# Designing a nanobody against a bacterial peptidase M24 domain-containing protein

The target, a bacterial peptidase M24 domain-containing protein: MKKGENDAPKGLKNALKNTNRLQDVLFEKVRAGMTGAEVYDQTMTKMKKENIEAMIYSHPIGTHGHGLGASIDFRKTIGGAEERFRLGSYTSIELNTSTIVPEWNNQKVTIMAEDDAFMTEKGFEFIRPRQTEFYLIR

The starting nanobody, numbered sequentially along its chain: QVQLQESGGGLVQAGGSLRLSCVASGRITSDTLNVWFRQAPGKERKFVAAIYQNYLMYAESVKGRFTISRDNAKNTVHLQMNSLKPEDTAVYYCHSEDDDTDESYWGKGTQVTVSS

This is the structural model for those sequences.
């Protein structure tokens, strides 16, 4: 058991779970053929229902708004919002959640994640496995 | 034993930028939790930012102004501090936790002073 100032992972435990929950909900909602906007709306509706402060800014890999793939993004003007996910496409899943951490004098902490995923018949799959907990501190 | 050495602190005017570095004597990998804390005189040590695997973590007070990064090839963690404010004045400490051994290490700190 670590003493107070050395217990940084313990203070982030619930915050990390919220970011992982956002990733899980996004992956539950997305399927090939959906638009970026549809996935965004369905995901954020669930996050509001769960009272998790979330933000999504995910993009096709290798594009910067040229319309080559769907984007899941909070910005209304991004062109990828109307594009549909295609089988075999790659997406950078960029998102965050913000959580108040009581163990750190109620500092509000934002945990940002960026993971690459590709579209399959069953939805997104991560290219590399996520790490969902800190090994050093429980 | 891992040793940590901070550098890059100093005196800067409000609105300015500084880049802190923390060099580790041992190997830094994605499984190493690296944290920046800060402590102003007479105050509790506060969380600033952390990096662990592909997660970036920030206190709300620095989000959008500070960026944490890691260069595993150089065993170095950086904190880029932009749009500095007088309330950012503190001693900044680098902290590292080894995922495999449950050991933690602290640097000696580097002073950042932001004048108005």
């Amino acid at each position: 058991m670590k003493k107070g100032e050395n217990d940084a992972p313990k203070g982030l435990k619930n915050a990390l779970k919220n970011t992982n929950r956002l990733q899980d909900v996004l992956f539950e909602k997305v399927r090939a053929g959906m638009t970026g906007a549809e996935v965004y709306d369905q995901t954020m509706t669930k996050m509001k229902k769960e009272n998790i402060e979330a933000m999504i800014y995910s993009h096709p890999i290798g594009t910067h708004g040229h319309g080559l793939g769907a984007s899941i993004d909070f910005r209304k003007t991004i062109g990828g919002a109307e594009e549909r996910f295609r089988l075999g496409s790659y997406t950078s899943i960029e998102l965050n959640t913000s959580t108040i951490v009581p163990e750190w004098n109620n500092q509000k902490v934002t945990i940002m994640a960026e993971d690459d995923a590709f579209m399959t018949e069953k939805g997104f799959e991560f290219i590399r496995p996520r790490q969902t907990e800190f090994y050093l501190i429980r | 034993q891992v040793q940590l050495q901070e550098s890059g602190g100093g005196l800067v005017q409000a609105g300015g930028s500084l880049r802190l570095s923390c060099v580790a004597s041992g190997r830094i990998t994605s499984d190493t939790l690296n944290v920046w804390f800060r402590q102003a005189p007479g105050k509790e040590r506060k969380f600033v930012a952390a990096i662990y695997q592909n997660y970036l973590m920030y206190a709300e007070s620095v989000k959008g102004r500070f960026t944490i990064s890691r260069d595993n090839a150089k065993n170095t963690v950086h904190l880029q501090m932009n749009s500095l404010k007088p309330e950012d004045t503190a001693v900044y400490y680098c902290h590292s936790e080894d995922d495999d051994t449950d050991e933690s290490y602290w640097g000696k700190g580097t002073q950042v002073t932001v004048s108005s």

Every structure and binding effect described here is a computed prediction rather than a measurement.

## Trial 1: V35D, D99I and D100E

With V35D, D99I and D100E, predicted binding drops sharply. None of these binder positions had a steady hold on the target, and the variant has no reliable pose, so contacts don't explain the drop. V35D may put a charge where the nanobody's fold needs a nonpolar residue. The starting sequence remains the working design.

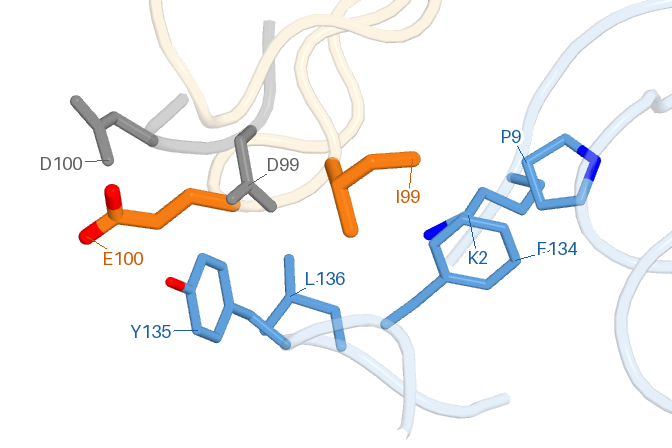
D99I and D100E with target P9, F134 and Y135, showing old side chains in gray, new ones in orange and target residues in blue. Here and below, any dashes link polar atoms that lie close in one sampled model; only those that persist from model to model count as bonds in the text.

## Trial 2: Y52V, Y58L, D100Y and S104Y

Next come Y52V, Y58L, D100Y and S104Y, and the result is a far looser predicted binder than the working design. In the binder's CDR2, Y52 lay against target F134, while Y58 rested on target M112 and made a backbone hydrogen bond with T110. The variant cannot be placed with confidence, perhaps because smaller, branched side chains cover less surface than those rings.

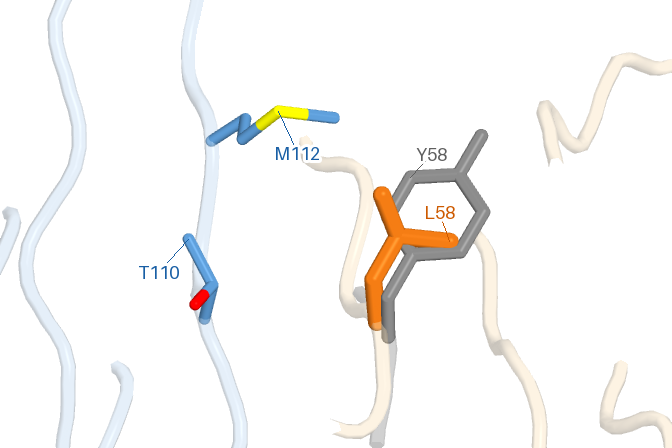
Y58L with target T110 and M112.

## Trial 3: I28L, N54R, E97Y and D99M

Against the working design, I28L, N54R, E97Y and D99M are predicted to make a much poorer binder. Binder N54 hydrogen-bonded to target D115 and the backbone of E114. Arginine instead forms a salt bridge with D115, but sits near the target's positive R128, where repulsion may offset the gain.

In CDR3, Y97 touches target D7 and A8 rather than P9, and M99 reaches A8. Binder L28 still makes no steady contact.

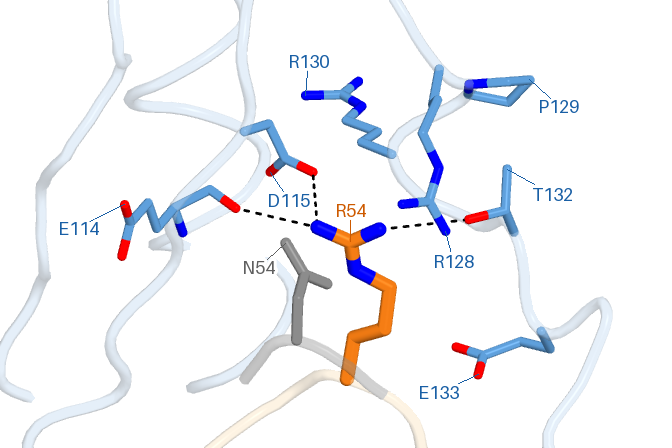
N54R with target E114, D115 and R128.

## Trial 4: N54E, M57L and D99A

The N54E, M57L and D99A variant is a far worse binder in the prediction, with no dependable pose. Glutamate at binder position 54 would bring a negative charge toward target D115. Binder M57 nestled against target L12, I111 and F134, where branched leucine may fit less easily than flexible methionine.

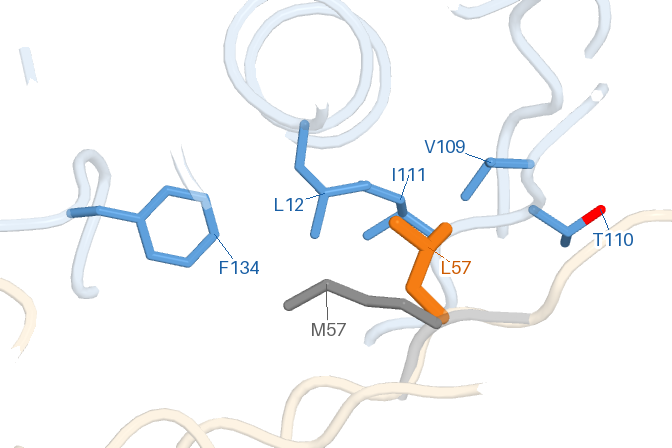
M57L with target L12, I111 and F134, the designs superimposed.

## Trial 5: Y52G, N54R and Y58R

Taken together, Y52G, N54R and Y58R are expected to bind much less tightly. Glycine removes the binder ring that met target F134, and arginines replace both the hydrogen-bonding N54 and the ring beside target M112. No convincing complex emerges to show which change matters most.

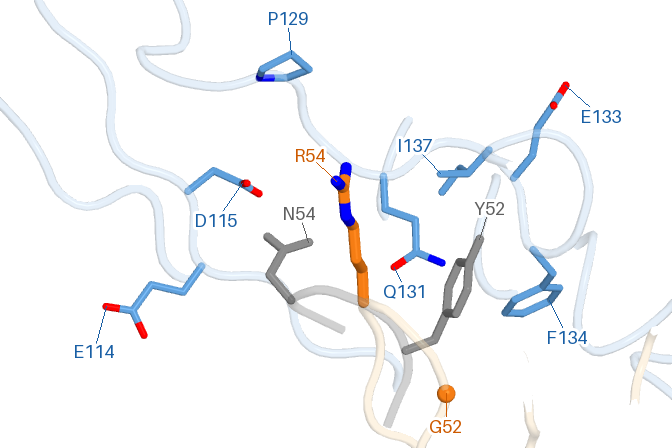
N54R and Y52G with target E114, D115 and F134.

## Trial 6: N54M, Y55V, M57V and Y58F

With N54M, Y55V, M57V and Y58F, computed binding falls steeply and the pose becomes uncertain. Binder Y55 did two jobs, lying against target L16, I111 and A113 while hydrogen-bonding to N20. Valine is short and has no polar group. A second valine shortens the binder's reach at 57, and methionine is a poor stand-in for the amide at 54.

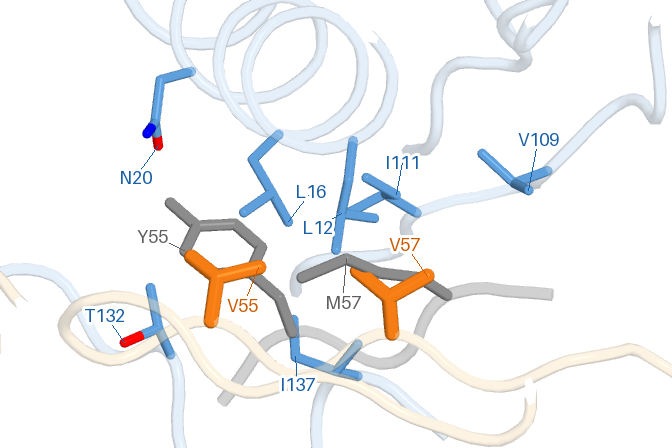
Y55V and M57V with target L12, L16, N20 and I111.

## Trial 7: L33N, Y52D and L56Y

Here the substitutions are L33N, Y52D and L56Y, giving a much looser predicted binder with no settled pose. Binder L33 in CDR1 touched target P9, and Y52 touched F134, so polar replacements plausibly weaken two nonpolar contacts. Binder L56 bonded to target M112 through the backbone, which says little about how a tyrosine would fit.

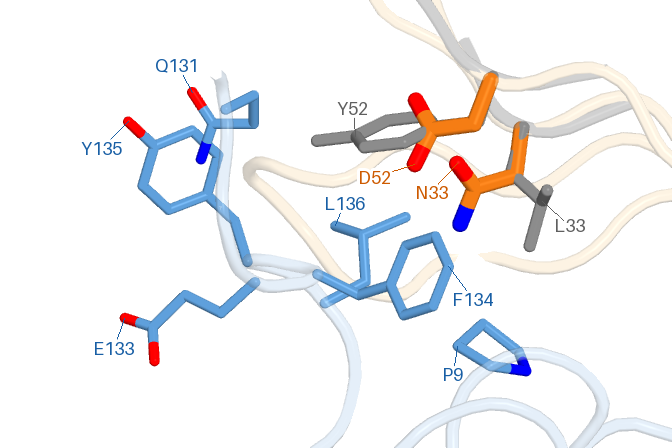
Y52D and L33N with target P9 and F134, the designs superimposed.

## Trial 8: M57N, A59W and D99Y

M57N, A59W and D99Y are predicted to leave the binder far poorer than the working design. It also docks differently. Binder N57 leaves the target's L12, I111 and F134 patch for F118 and I127, hydrogen-bonding to the latter's backbone. Binder A59 only grazed target Q107 and K108, whereas W59 lies against L87, G88 and F118. Binder Y99 bonds to target D116 and touches R128. These new contacts apparently cannot replace the original interface.

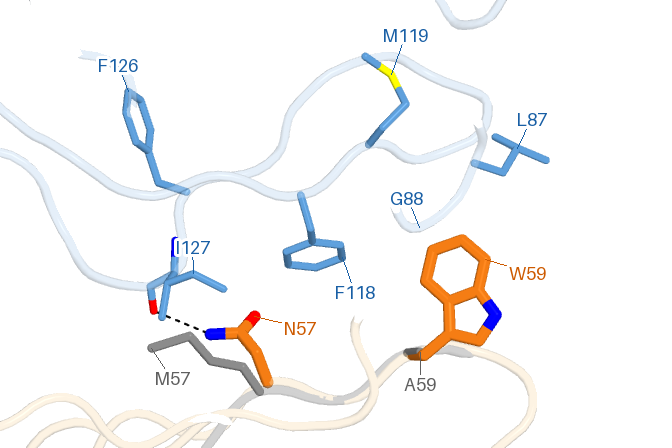
M57N and A59W with target L87, F118 and I127, the designs superimposed.

## Trial 9: Y52N, D99Y, D102G and S104D

The Y52N, D99Y, D102G and S104D variant is modelled as a much worse binder and cannot be reliably docked. The three CDR3 positions had little or no contact, with S104 just brushing target K2 and N6. That makes the loss of binder Y52's ring against target F134 the most obvious suspect, though it is not isolated.

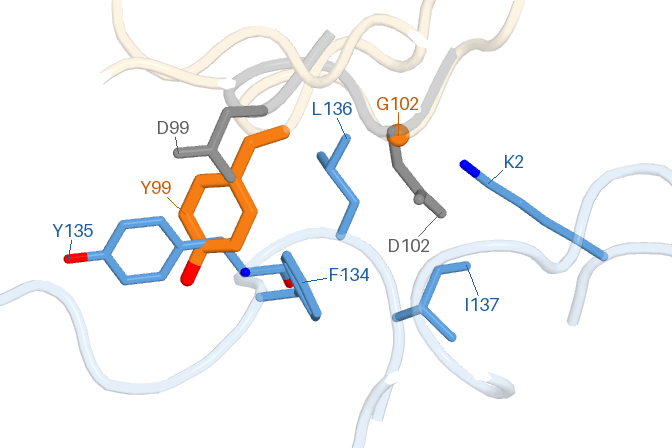
D99Y and D102G with target K2, F134 and Y135, the designs superimposed.

## Trial 10: Y52W, L56P and D99T

As a set, Y52W, L56P and D99T are expected to bind far less tightly, and no trustworthy pose appears. Tryptophan keeps a ring at binder position 52 but may be too bulky beside target F134. Proline restricts the backbone and lacks an amide hydrogen, so it could disrupt the pairing of binder position 56 with target M112.

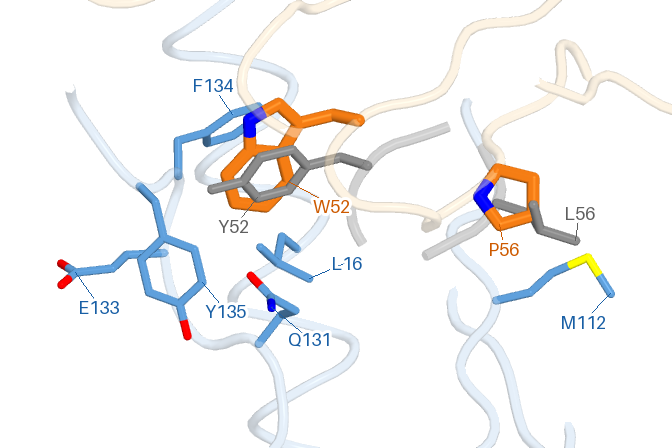
Y52W and L56P with target M112 and F134.

## Trial 11: Y52M, L56M, D102V and S104Q

With Y52M, L56M, D102V and S104Q, predicted binding goes down heavily, leaving no clear pose. Methionine at binder position 56 could in principle keep the backbone bond to target M112. At 52 it offers neither a flat ring nor a hydroxyl, which suggests that being nonpolar is not enough beside target F134.

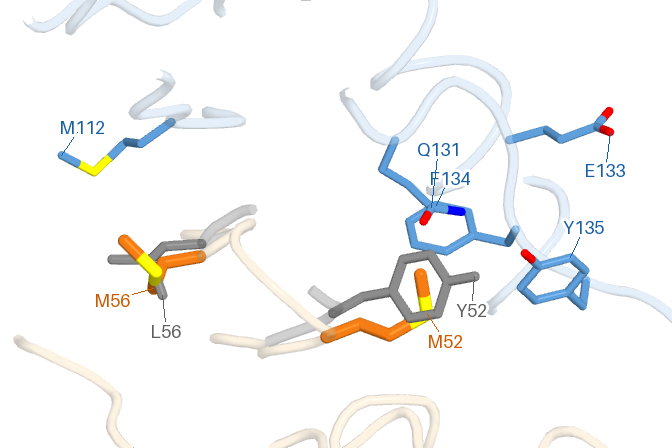
Y52M and L56M with target M112 and F134.

## Trial 12: L33M, Y58F and E97Y

Next are L33M, Y58F and E97Y, and the result is a tighter predicted binder than the working design. Binder M33 trades target P9 for L12 and F134, while Y97 touches P9 as the glutamate did. Binder F58 keeps both the backbone bond to target T110 and the contact with M112, so its hydroxyl looks dispensable.

Better nonpolar packing may explain the gain, but Y58F and E97Y also appeared in poorer variants, and no single substitution can take the credit. All three are carried into the new working design.

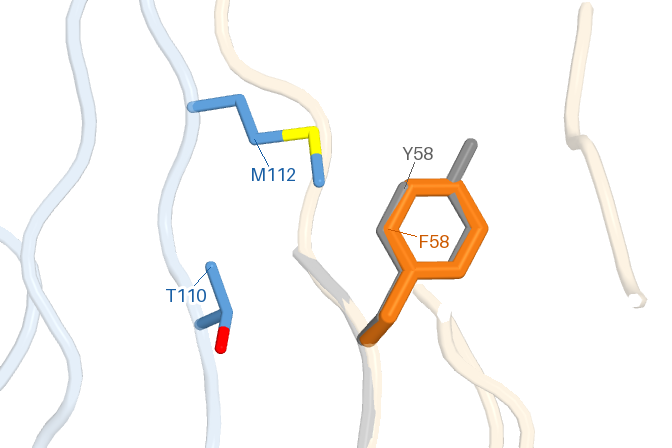
Y58F with target T110 and M112.

## Trial 13: Y55H, D99Y and D102R

Against the new working design, Y55H, D99Y and D102R are predicted to make a far poorer binder, with no firm pose. Binder Y55 had added a hydrogen bond to the backbone of target Q131 alongside the one to N20, and the shorter histidine may not reach these partners. Binder D99 had come to rest against target F134 and Y135, so that change now touches the interface too.

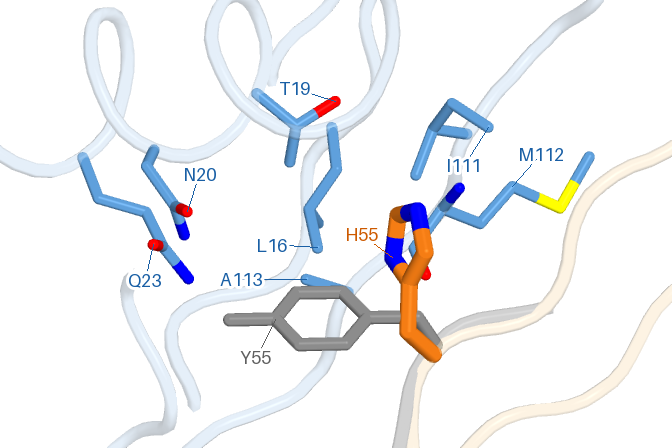
Y55H with target L16, N20 and I111, the designs superimposed.

## Trial 14: Y55Q, M57R and S104K

The Y55Q, M57R and S104K variant is a much worse predicted binder, and its placement is unresolved. Glutamine can hydrogen-bond but lacks the ring that binder Y55 laid against target L16, I111 and A113. Arginine at binder position 57 would push a charge toward target L12 and I111, which is probably costly.

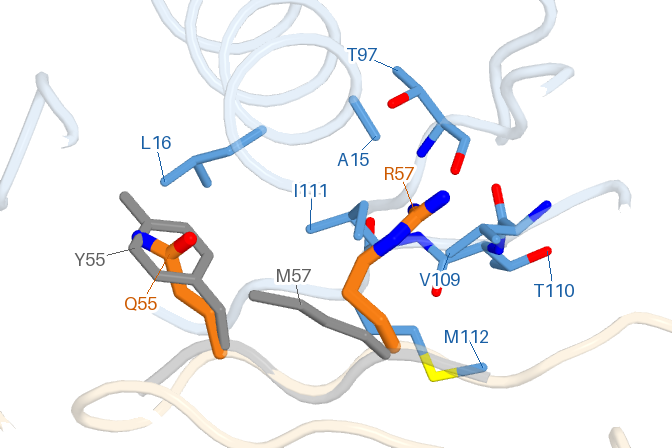
Y55Q and M57R with target L16, V109 and I111, the designs superimposed.

## Trial 15: Y52T, N54Q, Y55K and Y97G

Taken together, Y52T, N54Q, Y55K and Y97G are expected to bind much less tightly. Three binder rings go at once: Y52 from target L16, Q131 and F134, Y55 from the patch around I111, and Y97 from P9. Glutamine also lengthens the side chain that bonded to target D115. Without a credible pose, these effects cannot be separated.

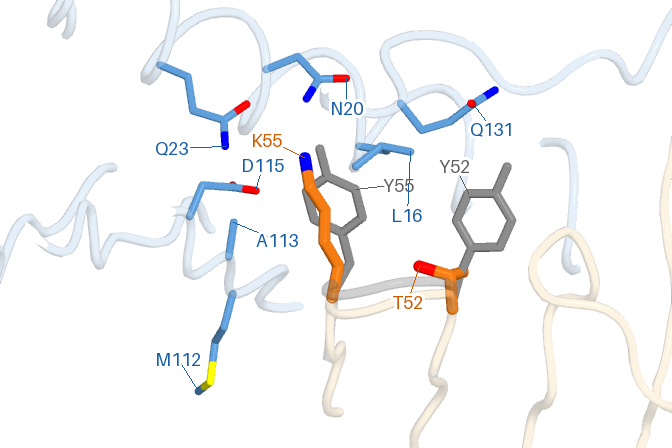
Y55K and Y52T with target L16, N20 and Q131, the designs superimposed.

## Trial 16: M33F, Y55F, L56D and A59M

With M33F, Y55F, L56D and A59M, computed binding drops a long way and no pose is secure. Phenylalanine keeps the ring at binder position 55 but removes the hydroxyl, the likely source of its hydrogen bonds. The variant also adds bulk where binder M33 met target L12 and F134, and a charge at 56 beside target M112, so the hydroxyl may not be the whole story.

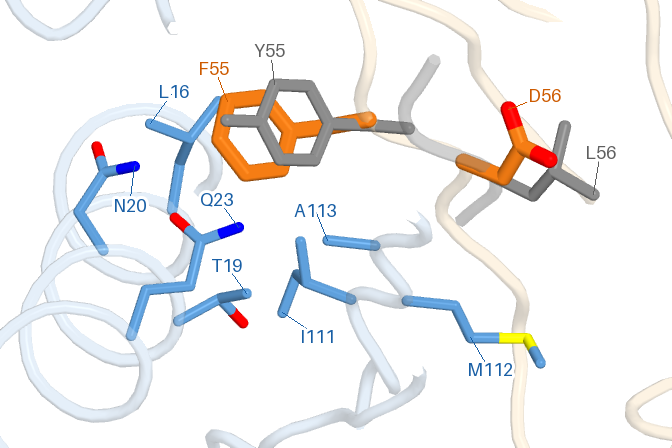
Y55F and L56D with target L16, N20 and M112.

## Trial 17: M33L, D99W, D100E and D102G

Here the substitutions are M33L, D99W, D100E and D102G, giving a tighter predicted binder than the working design. Binder W99 lies against target Y135 and L136, where aspartate touched F134 and Y135. The restored L33 keeps target F134 and trades L12 for A8. Binder E100 makes no steady contact, and G102 only skims target N6.

Elsewhere, binder D31 reaches target L136, and Y52 gains contact with E133 and a hydrogen bond to the backbone of Y135. Binder F47 loses target L12, and Y97 loses P9. A closer grip on the target's C-terminal loop plausibly outweighs these losses, though no substitution is isolated. All four carry forward.

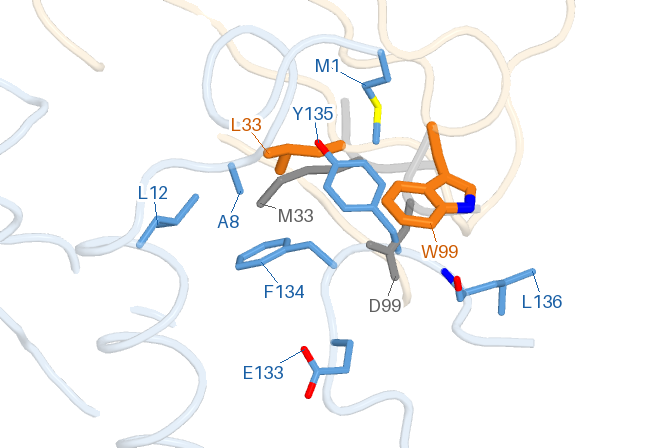
D99W and M33L with target A8, F134, Y135 and L136.

## Trial 18: Y55L, M57F, A59D and G102Y

Against this working design, Y55L, M57F, A59D and G102Y are predicted to leave a much poorer binder. Binder L55 still touches target L16 and A113, but loses I111 and the hydrogen bonds to N20 and Q131. Binder F57 keeps methionine's partners and adds target V109, D59 bonds to target Q107, and Y102 grazes the target's N-terminal end.

Binder W99 gains target A8 and F134, but L33 loses F134, F37 loses W104, and Y52 loses its bond to the backbone of E133. The added contacts seem not to make up for those lost, particularly the hydrogen bonds.

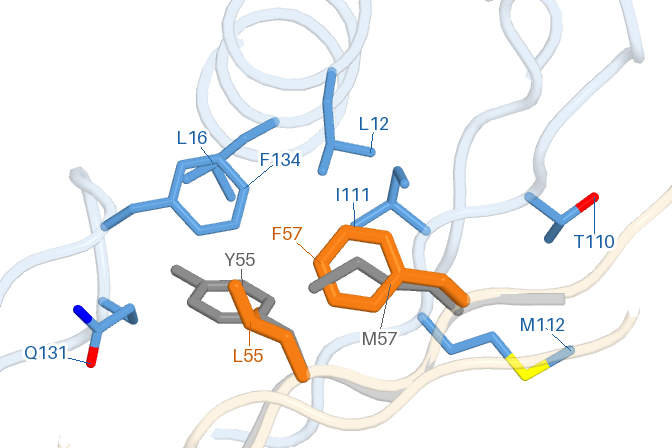
Y55L and M57F with target L12, L16, I111 and F134.

## The final design

The best design comes from trial 17 and differs from the start by Y58F, E97Y, D99W, D100E and D102G. It is predicted to bind far better than the starting nanobody, with a confidently modelled interface.

Its sequence: QVQLQESGGGLVQAGGSLRLSCVASGRITSDTLNVWFRQAPGKERKFVAAIYQNYLMFAESVKGRFTISRDNAKNTVHLQMNSLKPEDTAVYYCHSYDWETGESYWGKGTQVTVSS

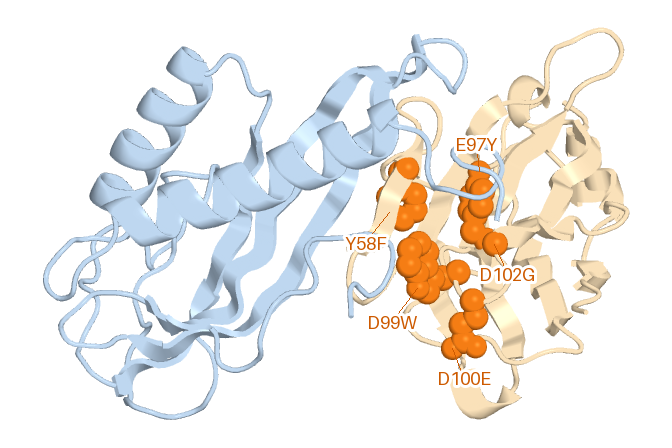
The whole final complex, with the target in pale blue, the binder in pale orange and side chains that differ from the start as orange spheres.

## What this target wants from a binder

The predictions favor an intact CDR2. Binder Y52 supplies a ring against target F134 and hydrogen bonds to the backbone from E133 to Y135. Binder Y55 likewise combines packing, on target L16, I111 and A113, with bonds to N20 and Q131. A small neutral amide suits position 54 beside target D115, and flexible methionine suits 57 against L12, I111 and F134. Every variant that changed binder position 52, 54, 55, 56 or 57 fared far worse, although always with other substitutions present.

The favored designs also pair their backbone with a target strand: binder L56, F58 and E60 bond to M112, T110 and K108. Position 58 accepts either tyrosine or phenylalanine. From the framework, binder F37 and F47 cover target W104, E44 bonds to N105, and K63 bonds to T110.

The room for predicted gains lies mostly around this core, with leucine or methionine at binder position 33 near target F134, tyrosine at 97 by the N-terminal loop, and tryptophan at 99 against Y135 and L136. The models suggest avoiding charges against the nonpolar patches or at 54, proline in the paired backbone, and any trade of the tyrosine hydrogen bonds at 52 and 55 for packing alone.